The starting design is an antibody Fv that has no well-defined position on its target, an ABM domain-containing protein from Alphaproteobacteria. All structures and effects on binding described here are computed, not measured, and may be mistaken.

Target sequence: MSYPHIISLIGYFTIPAENASAFRKNCEKMVALRDKEPGHLASAYSFDDNGGAVSREDYVSADAIIEHMKIGAHVFESTKALVEITGVEVHGPRDELEKLRGTLEPMQPRFFVTEYGFRR

Starting design: VH: EVQLVQSGAEVKKPGASVKVSCKASGYTFAFSTVHWVRQAPGQGLEWIGGIKILFGLTKYRQKFQGRVTMTADTSTSTVYMELSSLRSEDTAVYYCARKIHKPGSTRLKGRRFVWGQGTLVTVSS VL: DVQVTQSPSSLSASVGDRVTITCRSSQSLLLAKDKYRLSWYLHKPGKAPQLLIYEASTRASGVPDRFSGSGSGTDFTLTISSLQPEDFATYYCMQTLLITGTFGQGTKVEIK

Predicted complex (target, then binder):
């Protein structure tokens, strides 16, 4: 059984203590954009006890990611001064990942072709 | 291992500009933050500014605002600092310094810097 | 912007002396539980700064045990328990917050 045609975007953050509240507010704003993004299937921001965070986001396609980058740009602009982004990963079908290489090049993400798995 | 290699010494006249390069080896350049620091003869270390390579976000010390520009070229893994309207008091050794991160790490540990070898810039008539 | 201020600006000491240098920040440098964005560097003219202590209290690899760091919040201390001939240098505290960095003005440790 093949994994559904899902593209996942993973972000890694370190958050200075003085910026933690502002970053969390921006996470709420990003999640609130879901009604404008039918191709954005899931979004979760998870935090450790030491100023680390990971975002896990699922999309129907590379185009849905590009649309999110457009719609969420204003929130992201205010976020990038609050945190250190320490990594970006993109997981999914090879042909969808290839669509993103140019667009995501400035972030130098790691690309992972999904070969095994399931989703209910 | 990350190493930072800076461009060579420069001699400039007052009013000119200088552009110092800092080439990084090692892992993902885009997630680096690179700082520029100088030491004039007989003076302490002075932070000039920094660049977060991701999206080219810069911050400069107020006294250099308007005279300094920091840029990055991801294709060559090189950061540049350009200082314009040079004065004799800009004579200094200029250092780049880079935070070391393990890719994909959210650990706050390891806030260490790797320093370049320094670039002497001499401003004289 | 975050300011850091060192004290004293200079001191004279003999080999074997215990030396204490302080650094005060204009705002908290808390990064995470018990981790602070405060580093200590040794600097000699013509050489790149040498990291001694990071996260306020963690000794960098290869740094002798005589160097220790302590403190929290806005107040930090570097201690050299028994000064050696190679320790006569200028010492800096430094903070970094994302893309900003600030050095203290330095403490010159001179031979008496």
């Amino acid at each position: 059984m093949s994994y559904p045609h899902i593209i996942s975007l993973i972000g890694y953050f370190t958050i200075p203590a003085e910026n933690a509240s502002a970053f969390r507010k921006n996470c709420e704003k990003m999640v609130a954009l879901r009604d404008k993004e039918p191709g954005h299937l899931a979004s979760a921001y998870s935090f450790d006890d030491n100023g680390g965070a990971v975002s896990r986001e699922d999309y129907v396609s590379a185009d849905a990611i590009i649309e999110h980058m457009k719609i969420g740009a204003h929130v992201f602009e205010s976020t990038k001064a609050l945190v250190e982004i320490t990594g970006v990963e993109v997981h999914g079908p090879r042909d969808e990942l290839e669509k993103l290489r140019g667009t995501l090049e400035p972030m130098q993400p790691r690309f992972f072709v999904t070969e095994y798995g399931f989703r209910r | 291992e990350v190493q930072l290699v800076q461009s060579g010494a420069e001699v400039k006249k007052p009013g000119a500009s200088v552009k110092v390069s800092c080439k990084a080896s090692g892992y993902t350049f885009a997630f680096s933050t690179v700082h520029w620091v100088r030491q004039a003869p007989g003076q302490g270390l002075e932070w000039i500014g920094g660049i977060k390579i991701l999206f080219g976000l810069t911050k400069y010390r107020q006294k250099f605002q308007g005279r300094v520009t920091m840029t990055a070229d991801t294709s060559t893994s090189t950061v540049y600092m350009e200082l314009s309207s040079l004065r004799s008091e800009d004579t200094a050794v200029y250092y780049c310094a880079r935070k070391i991160h393990k890719p994909g790490s959210t650990r706050l540990k390891g806030r260490r810097f790797v320093w370049g070898q320094g670039t002497l810039v001499t401003v004289s008539s | 912007d975050v300011q850091v201020t060192q004290s004293p600006s200079s001191l004279s000491a003999s080999v074997g002396d215990r030396v204490t240098i302080t650094c005060r920040s204009s705002q908290s440098l808390l990064l995470a539980k018990d981790k602070y964005r405060l580093s200590w560097y040794l600097h000699k003219p013509g050489k790149a700064p040498q990291l001694l202590i990071y996260e306020a209290s963690t000794r960098a690899s290869g740094v002798p045990d005589r160097f220790s760091g302590s403190g929290s919040g806005t107040d930090f201390t570097l201690t050299i328990s028994s000064l050696q001939p190679e320790d006569f240098a200028t010492y800096y505290c430094m903070q970094t917050l994302l893309i900003t960095g600030t050095f203290g003005q330095g403490t010159k440790v001179e031979i008496k």

Residues are numbered sequentially along each chain, not by an antibody convention. Each design is made from, and compared with, the best one so far, called the parent sequence.

The first design carries light-chain A32S in CDR-L1, where the alanine has no assignable contacts. It ranks about the same and is not retained. The serine only grazes target Asn50, so its hydroxyl probably adds little.

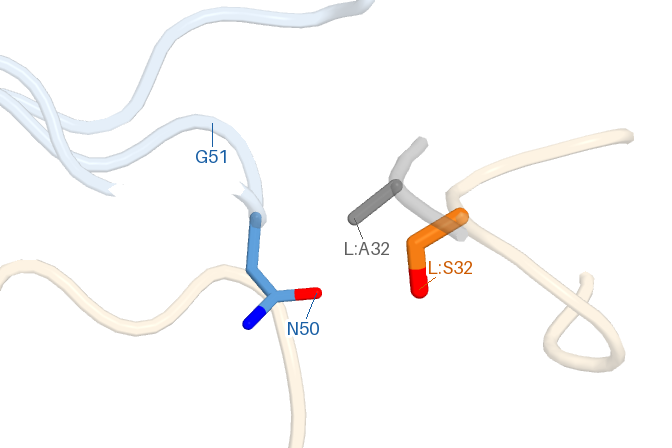
Light-chain A32S near target Asn50 and Gly51, with the old side chain gray, the new one orange and target residues blue. In every panel, a dashed line is a polar contact in that particular model; only those that persist from model to model count as bonds in the text.

Heavy-chain F29N, L57I and G104A are combined with light-chain L31T, all at positions without established partners. This design ranks worse. It also lacks a reliable pose, so contacts cannot explain the decline.

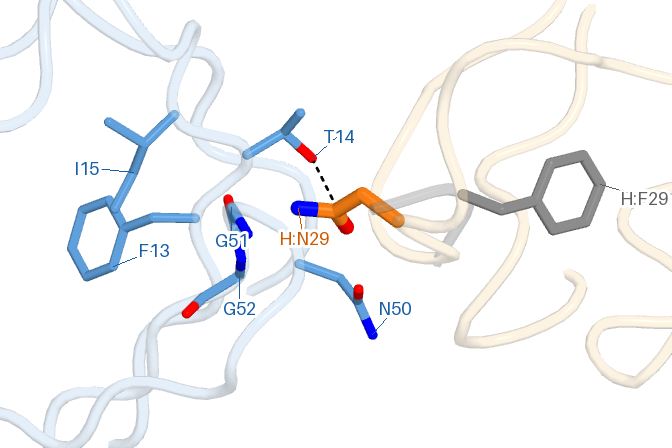
Heavy-chain F29N near target Phe13 to Ile15 and Asn50 to Gly52, with the old binder laid onto the new pose.

On the same unplaced parent sequence, heavy-chain F55D, G104L and T106Y accompany light-chain A32N. The set ranks worse and yields no dependable pose. Trading an aromatic ring for a charge in CDR-H2 may be costly, but that substitution is not tested alone.

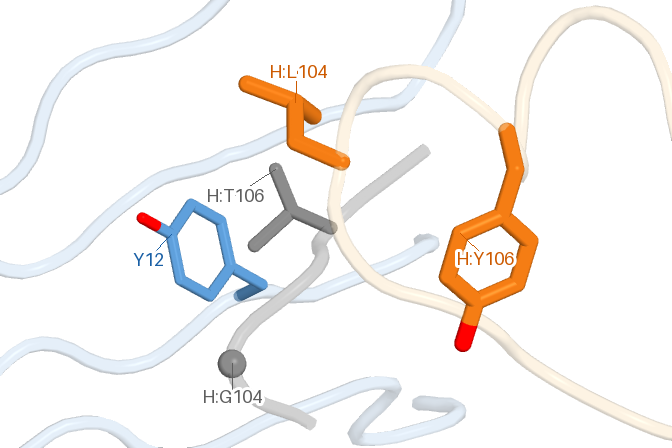
Heavy-chain T106Y and G104L near target Tyr12, with the old binder laid onto the new pose.

Heavy-chain T28L, F29L, F31Q and R107N replace both CDR-H1 phenylalanines, a neighboring threonine and a CDR-H3 arginine, none with defined contacts. The result ranks worse. Its placement remains uncertain, and lost aromatic surface is only a possible cause.

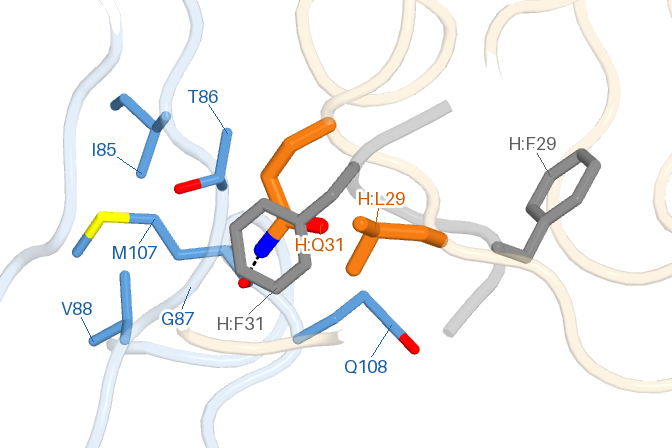
Heavy-chain F31Q and F29L with target Ile85 to Val88, Met107 and Gln108.

Heavy-chain L54I and G104S join light-chain L31A and K33R, again at positions with unresolved partners. The design ranks worse. These mostly conservative substitutions leave the pose unsettled, and no structural explanation is available.

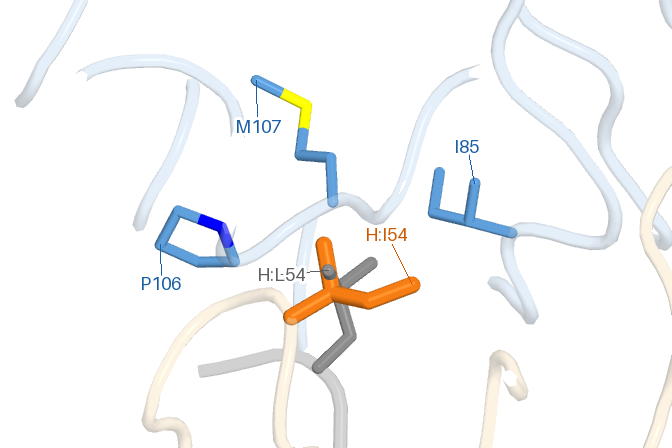
Heavy-chain L54I with target Ile85, Pro106 and Met107.

Heavy-chain A30P, G104F, R107S and L108F alter CDR-H1 and CDR-H3 of the still unplaced starting design. This combination ranks far better and becomes the parent sequence. A defined pose appears, in which heavy-chain Phe104 lies against target Tyr12, Gly87, Val88 and Arg110 and forms a backbone-to-backbone hydrogen bond with target Thr86. Heavy-chain Phe108 covers target Thr14, Ile15 and Gly51. In the same chain, Pro30 meets target Gln108 and Ser107 brushes target Thr14. The rings plausibly anchor CDR-H3 on the target's strands, although this design alone cannot apportion the credit.

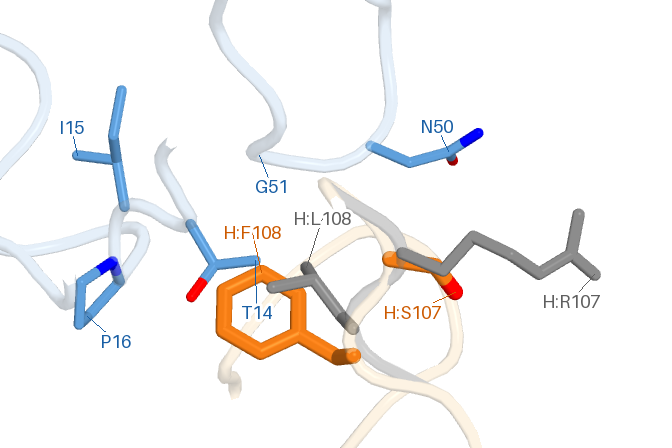
Heavy-chain L108F and R107S with target Thr14 to Pro16, Asn50 and Gly51.

The next design carries heavy-chain F31M, F55S, T106Q and F108K. In the parent heavy chain, Phe31 contacts target Ile85 to Gly87 and Met107, Phe55 contacts target Phe76 and Lys80, Thr106 contacts target Tyr12 and Gly52, and Phe108 covers the patch around target Ile15. The design ranks far worse. The defined pose disappears, probably because several packing rings are removed at once.

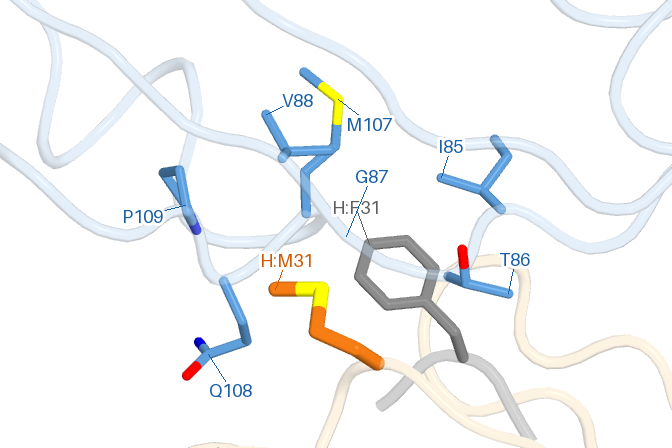
Heavy-chain F31M with target Ile85 to Val88 and Met107 to Pro109.

Heavy-chain F104G alone removes the ring lying against target Tyr12, Gly87, Val88 and Arg110. The reversion ranks worse. Glycine keeps the backbone hydrogen bond to target Thr86, while heavy-chain Phe55 gains contact with target Met107 and heavy-chain Phe31 loses target Ile85. The phenylalanine side chain therefore contributes, probably by burying strand surface, but the pose survives without it.

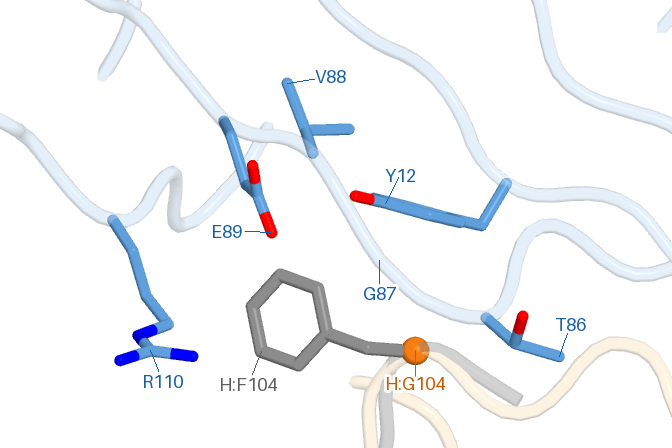
Heavy-chain F104G with target Tyr12, Thr86 to Glu89 and Arg110.

Heavy-chain F31L and K52E replace the ring beside target Ile85 and Met107 and a lysine that hydrogen-bonds to the backbone of target Lys80 and Val83. The pair ranks far worse, and the Fv can no longer be placed reliably. Glutamate cannot donate hydrogen bonds to backbone carbonyls, and leucine offers less surface than phenylalanine. Either loss, or both, could be responsible.

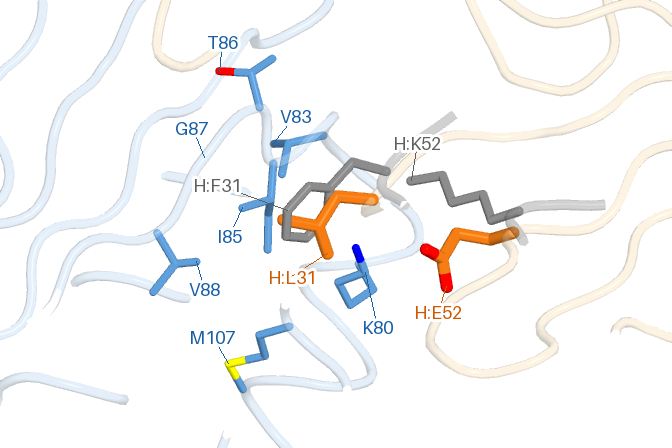
Heavy-chain F31L and K52E with target Lys80, Val83, Ile85 to Val88 and Met107.

Heavy-chain P30H exchanges the proline resting on target Gln108. It ranks worse. Histidine keeps that contact, but light-chain Arg37 loses its salt bridge to target Glu18, and light-chain Leu98 leaves target Leu82 and Val83. Proline's rigidity may help set the orientation of the whole Fv.

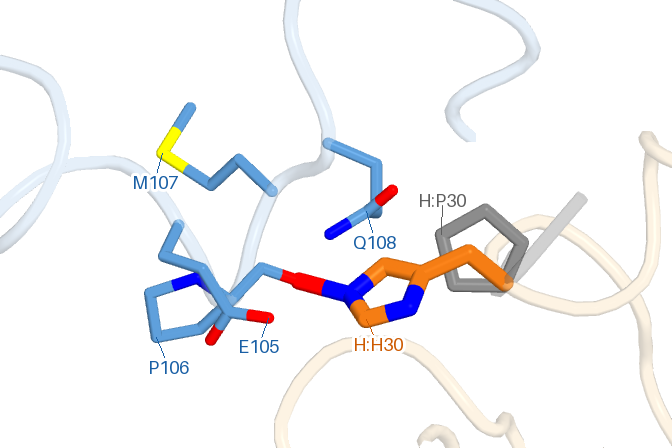
Heavy-chain P30H with target Glu105 to Gln108.

Heavy-chain S107G removes a side chain in marginal contact with target Thr14. The design ranks worse. The glycine backbone hydrogen-bonds to that threonine, but heavy-chain Arg111 loses its own bond to it. Added loop flexibility may make this exchange unfavorable.

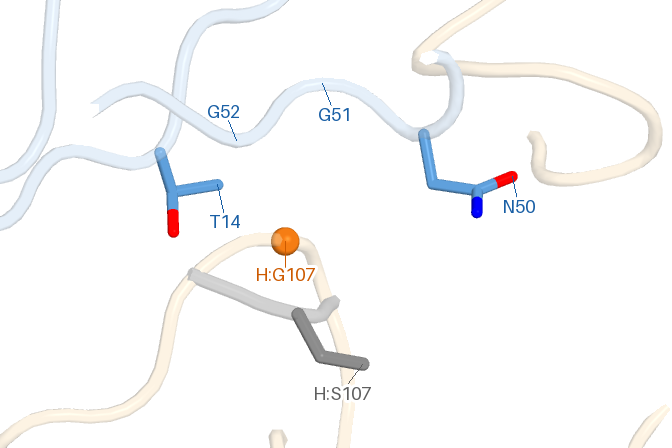
Heavy-chain S107G with target Thr14 and Asn50 to Gly52.

Heavy-chain P103T, F104G and S107R are combined with light-chain A32T. The outgoing phenylalanine packs around target Tyr12 and Val88, while the proline, serine and alanine lightly touch target Thr86, Thr14 and Asn50, respectively. This design ranks far worse and has no settled pose. Since F104G alone costs less, the other substitutions appear to add to the damage.

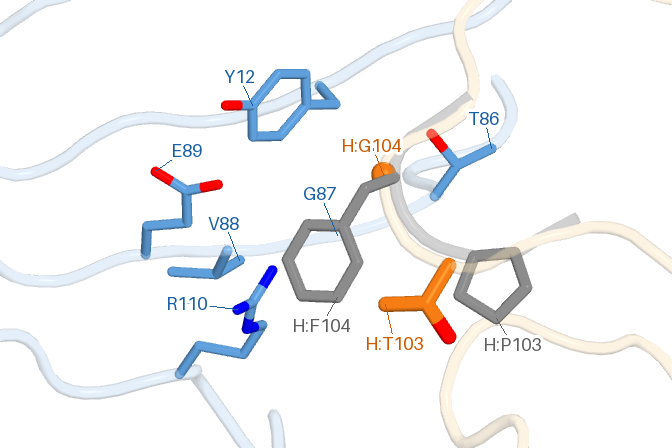
Heavy-chain F104G and P103T with target Tyr12, Thr86 to Glu89 and Arg110.

Light-chain K35I replaces a CDR-L1 lysine that has no persistent contact with the target. Ranking far better, it becomes the parent sequence. The isoleucine only skims target Asn50, but light-chain Lys33 gains a backbone hydrogen bond to that residue. The direct contact seems too slight to explain the gain, and the branched, uncharged side chain may instead favor a useful loop shape.

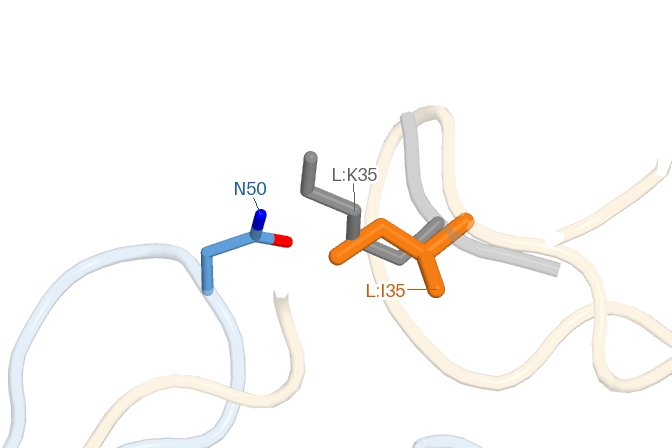
Light-chain K35I with target Asn50.

Heavy-chain H101I and R111Y follow. The histidine lies against target Thr86, while the arginine packs against and hydrogen-bonds to target Thr14 and forms a salt bridge with target Glu84. The design ranks better, and both substitutions are carried forward. Isoleucine keeps the contact with target Thr86, and tyrosine keeps the hydrogen bond but not the arginine's other interactions. The contacts do not explain the improvement, and neither substitution can be credited separately.

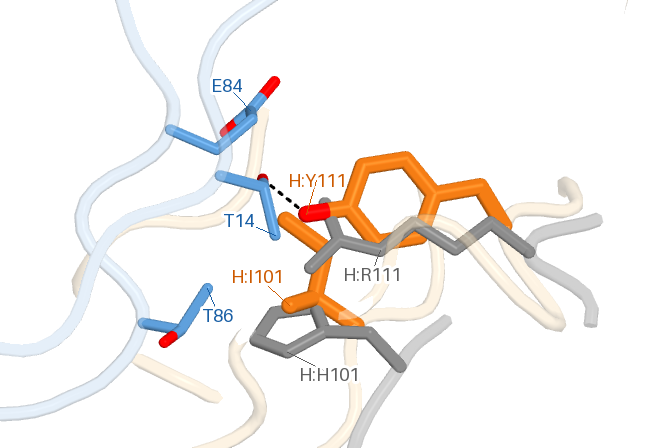
Heavy-chain R111Y and H101I with target Thr14, Glu84 and Thr86.

Light-chain A32E changes the alanine now seated against target Asn50. The substitution ranks far worse. Glutamate still touches that asparagine, but light-chain Lys33 loses its hydrogen bond to it. Also lost are the bond from heavy-chain Tyr111 to target Thr14 and the salt bridge from light-chain Arg37 to target Glu18. Serine is tolerated here in the starting design, so size or charge is the likelier problem, particularly beside a target loop containing Asp48.

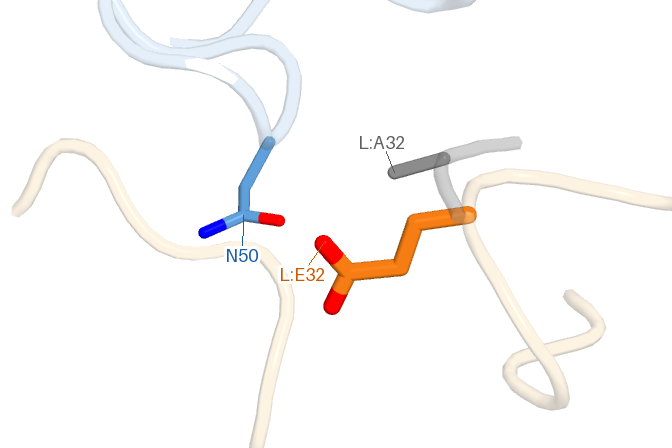
Light-chain A32E with target Asn50.

Heavy-chain K52Y, S107N and F108Y are made together with light-chain L31F. The lysine bonds to the backbone of target Lys80 and Val83, the serine grazes target Thr14, and the phenylalanine covers target Thr14 to Pro16 and Gly51. The leucine rests on target Pro16 and pairs its backbone with that of target Ala17. The design ranks far worse, with no trustworthy pose. Every replacement is bulkier, so crowding is plausible, as is the loss of the lysine's hydrogen bonds.

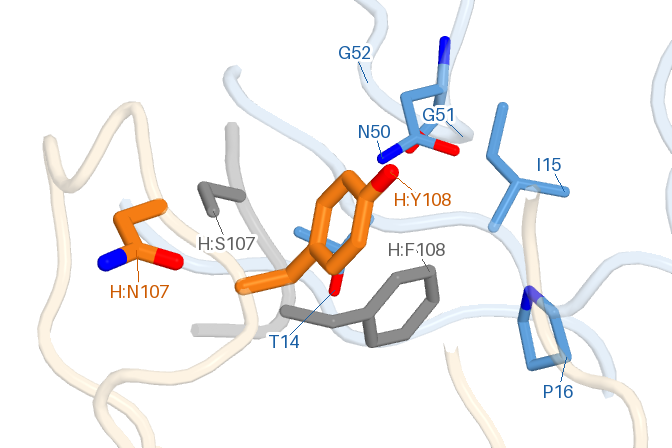
Heavy-chain F108Y and S107N near target Thr14 to Pro16 and Asn50 to Gly52, with the variant laid onto the earlier design's pose.

The best design overall carries heavy-chain A30P, H101I, G104F, R107S, L108F and R111Y with light-chain K35I. It ranks far better than the starting design, and its interface is predicted with confidence.

Best design: VH: EVQLVQSGAEVKKPGASVKVSCKASGYTFPFSTVHWVRQAPGQGLEWIGGIKILFGLTKYRQKFQGRVTMTADTSTSTVYMELSSLRSEDTAVYYCARKIIKPFSTSFKGYRFVWGQGTLVTVSS VL: DVQVTQSPSSLSASVGDRVTITCRSSQSLLLAKDIYRLSWYLHKPGKAPQLLIYEASTRASGVPDRFSGSGSGTDFTLTISSLQPEDFATYYCMQTLLITGTFGQGTKVEIK

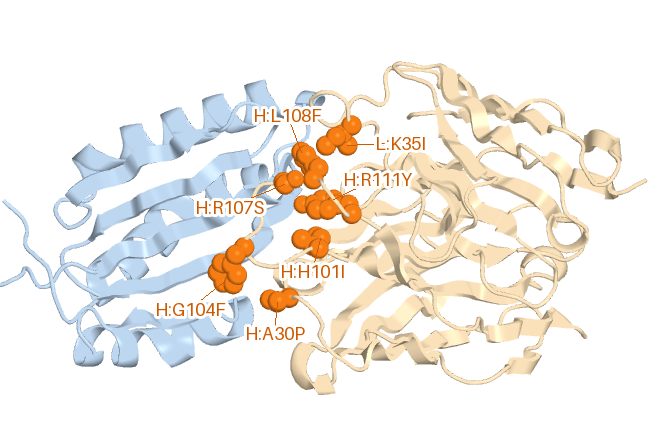
The whole final complex, with the target pale blue, the binder pale orange and side chains that differ from the start as orange spheres.

The predictions favor a binder that covers the target's strands with aromatic side chains and hydrogen-bonds to its exposed backbone. In the heavy chain, the best-supported ring is Phe104, against target Tyr12 and Val88. Heavy-chain Phe108 near target Ile15, Phe31 near target Met107 and Phe55 near target Phe76 extend the packing, though they are tested only in combinations. Heavy-chain position 30 favors proline over histidine, and position 107 serine over glycine. The modelled polar anchors are heavy-chain Lys52 on the backbone of target Lys80 and Val83, heavy-chain Lys99 on target Glu84, heavy-chain Tyr111 on target Thr14 and light-chain Arg37 on target Glu18.

In the light chain, the favored design gathers Leu31, Leu97 and Leu98 around target Pro16, with a small residue at position 32 and isoleucine rather than lysine at 35 beside target Asn50. The predictions disfavor glutamate at light-chain 32, glycine at heavy-chain 104 or 107, and combinations that strip away the packing rings or replace heavy-chain Lys52.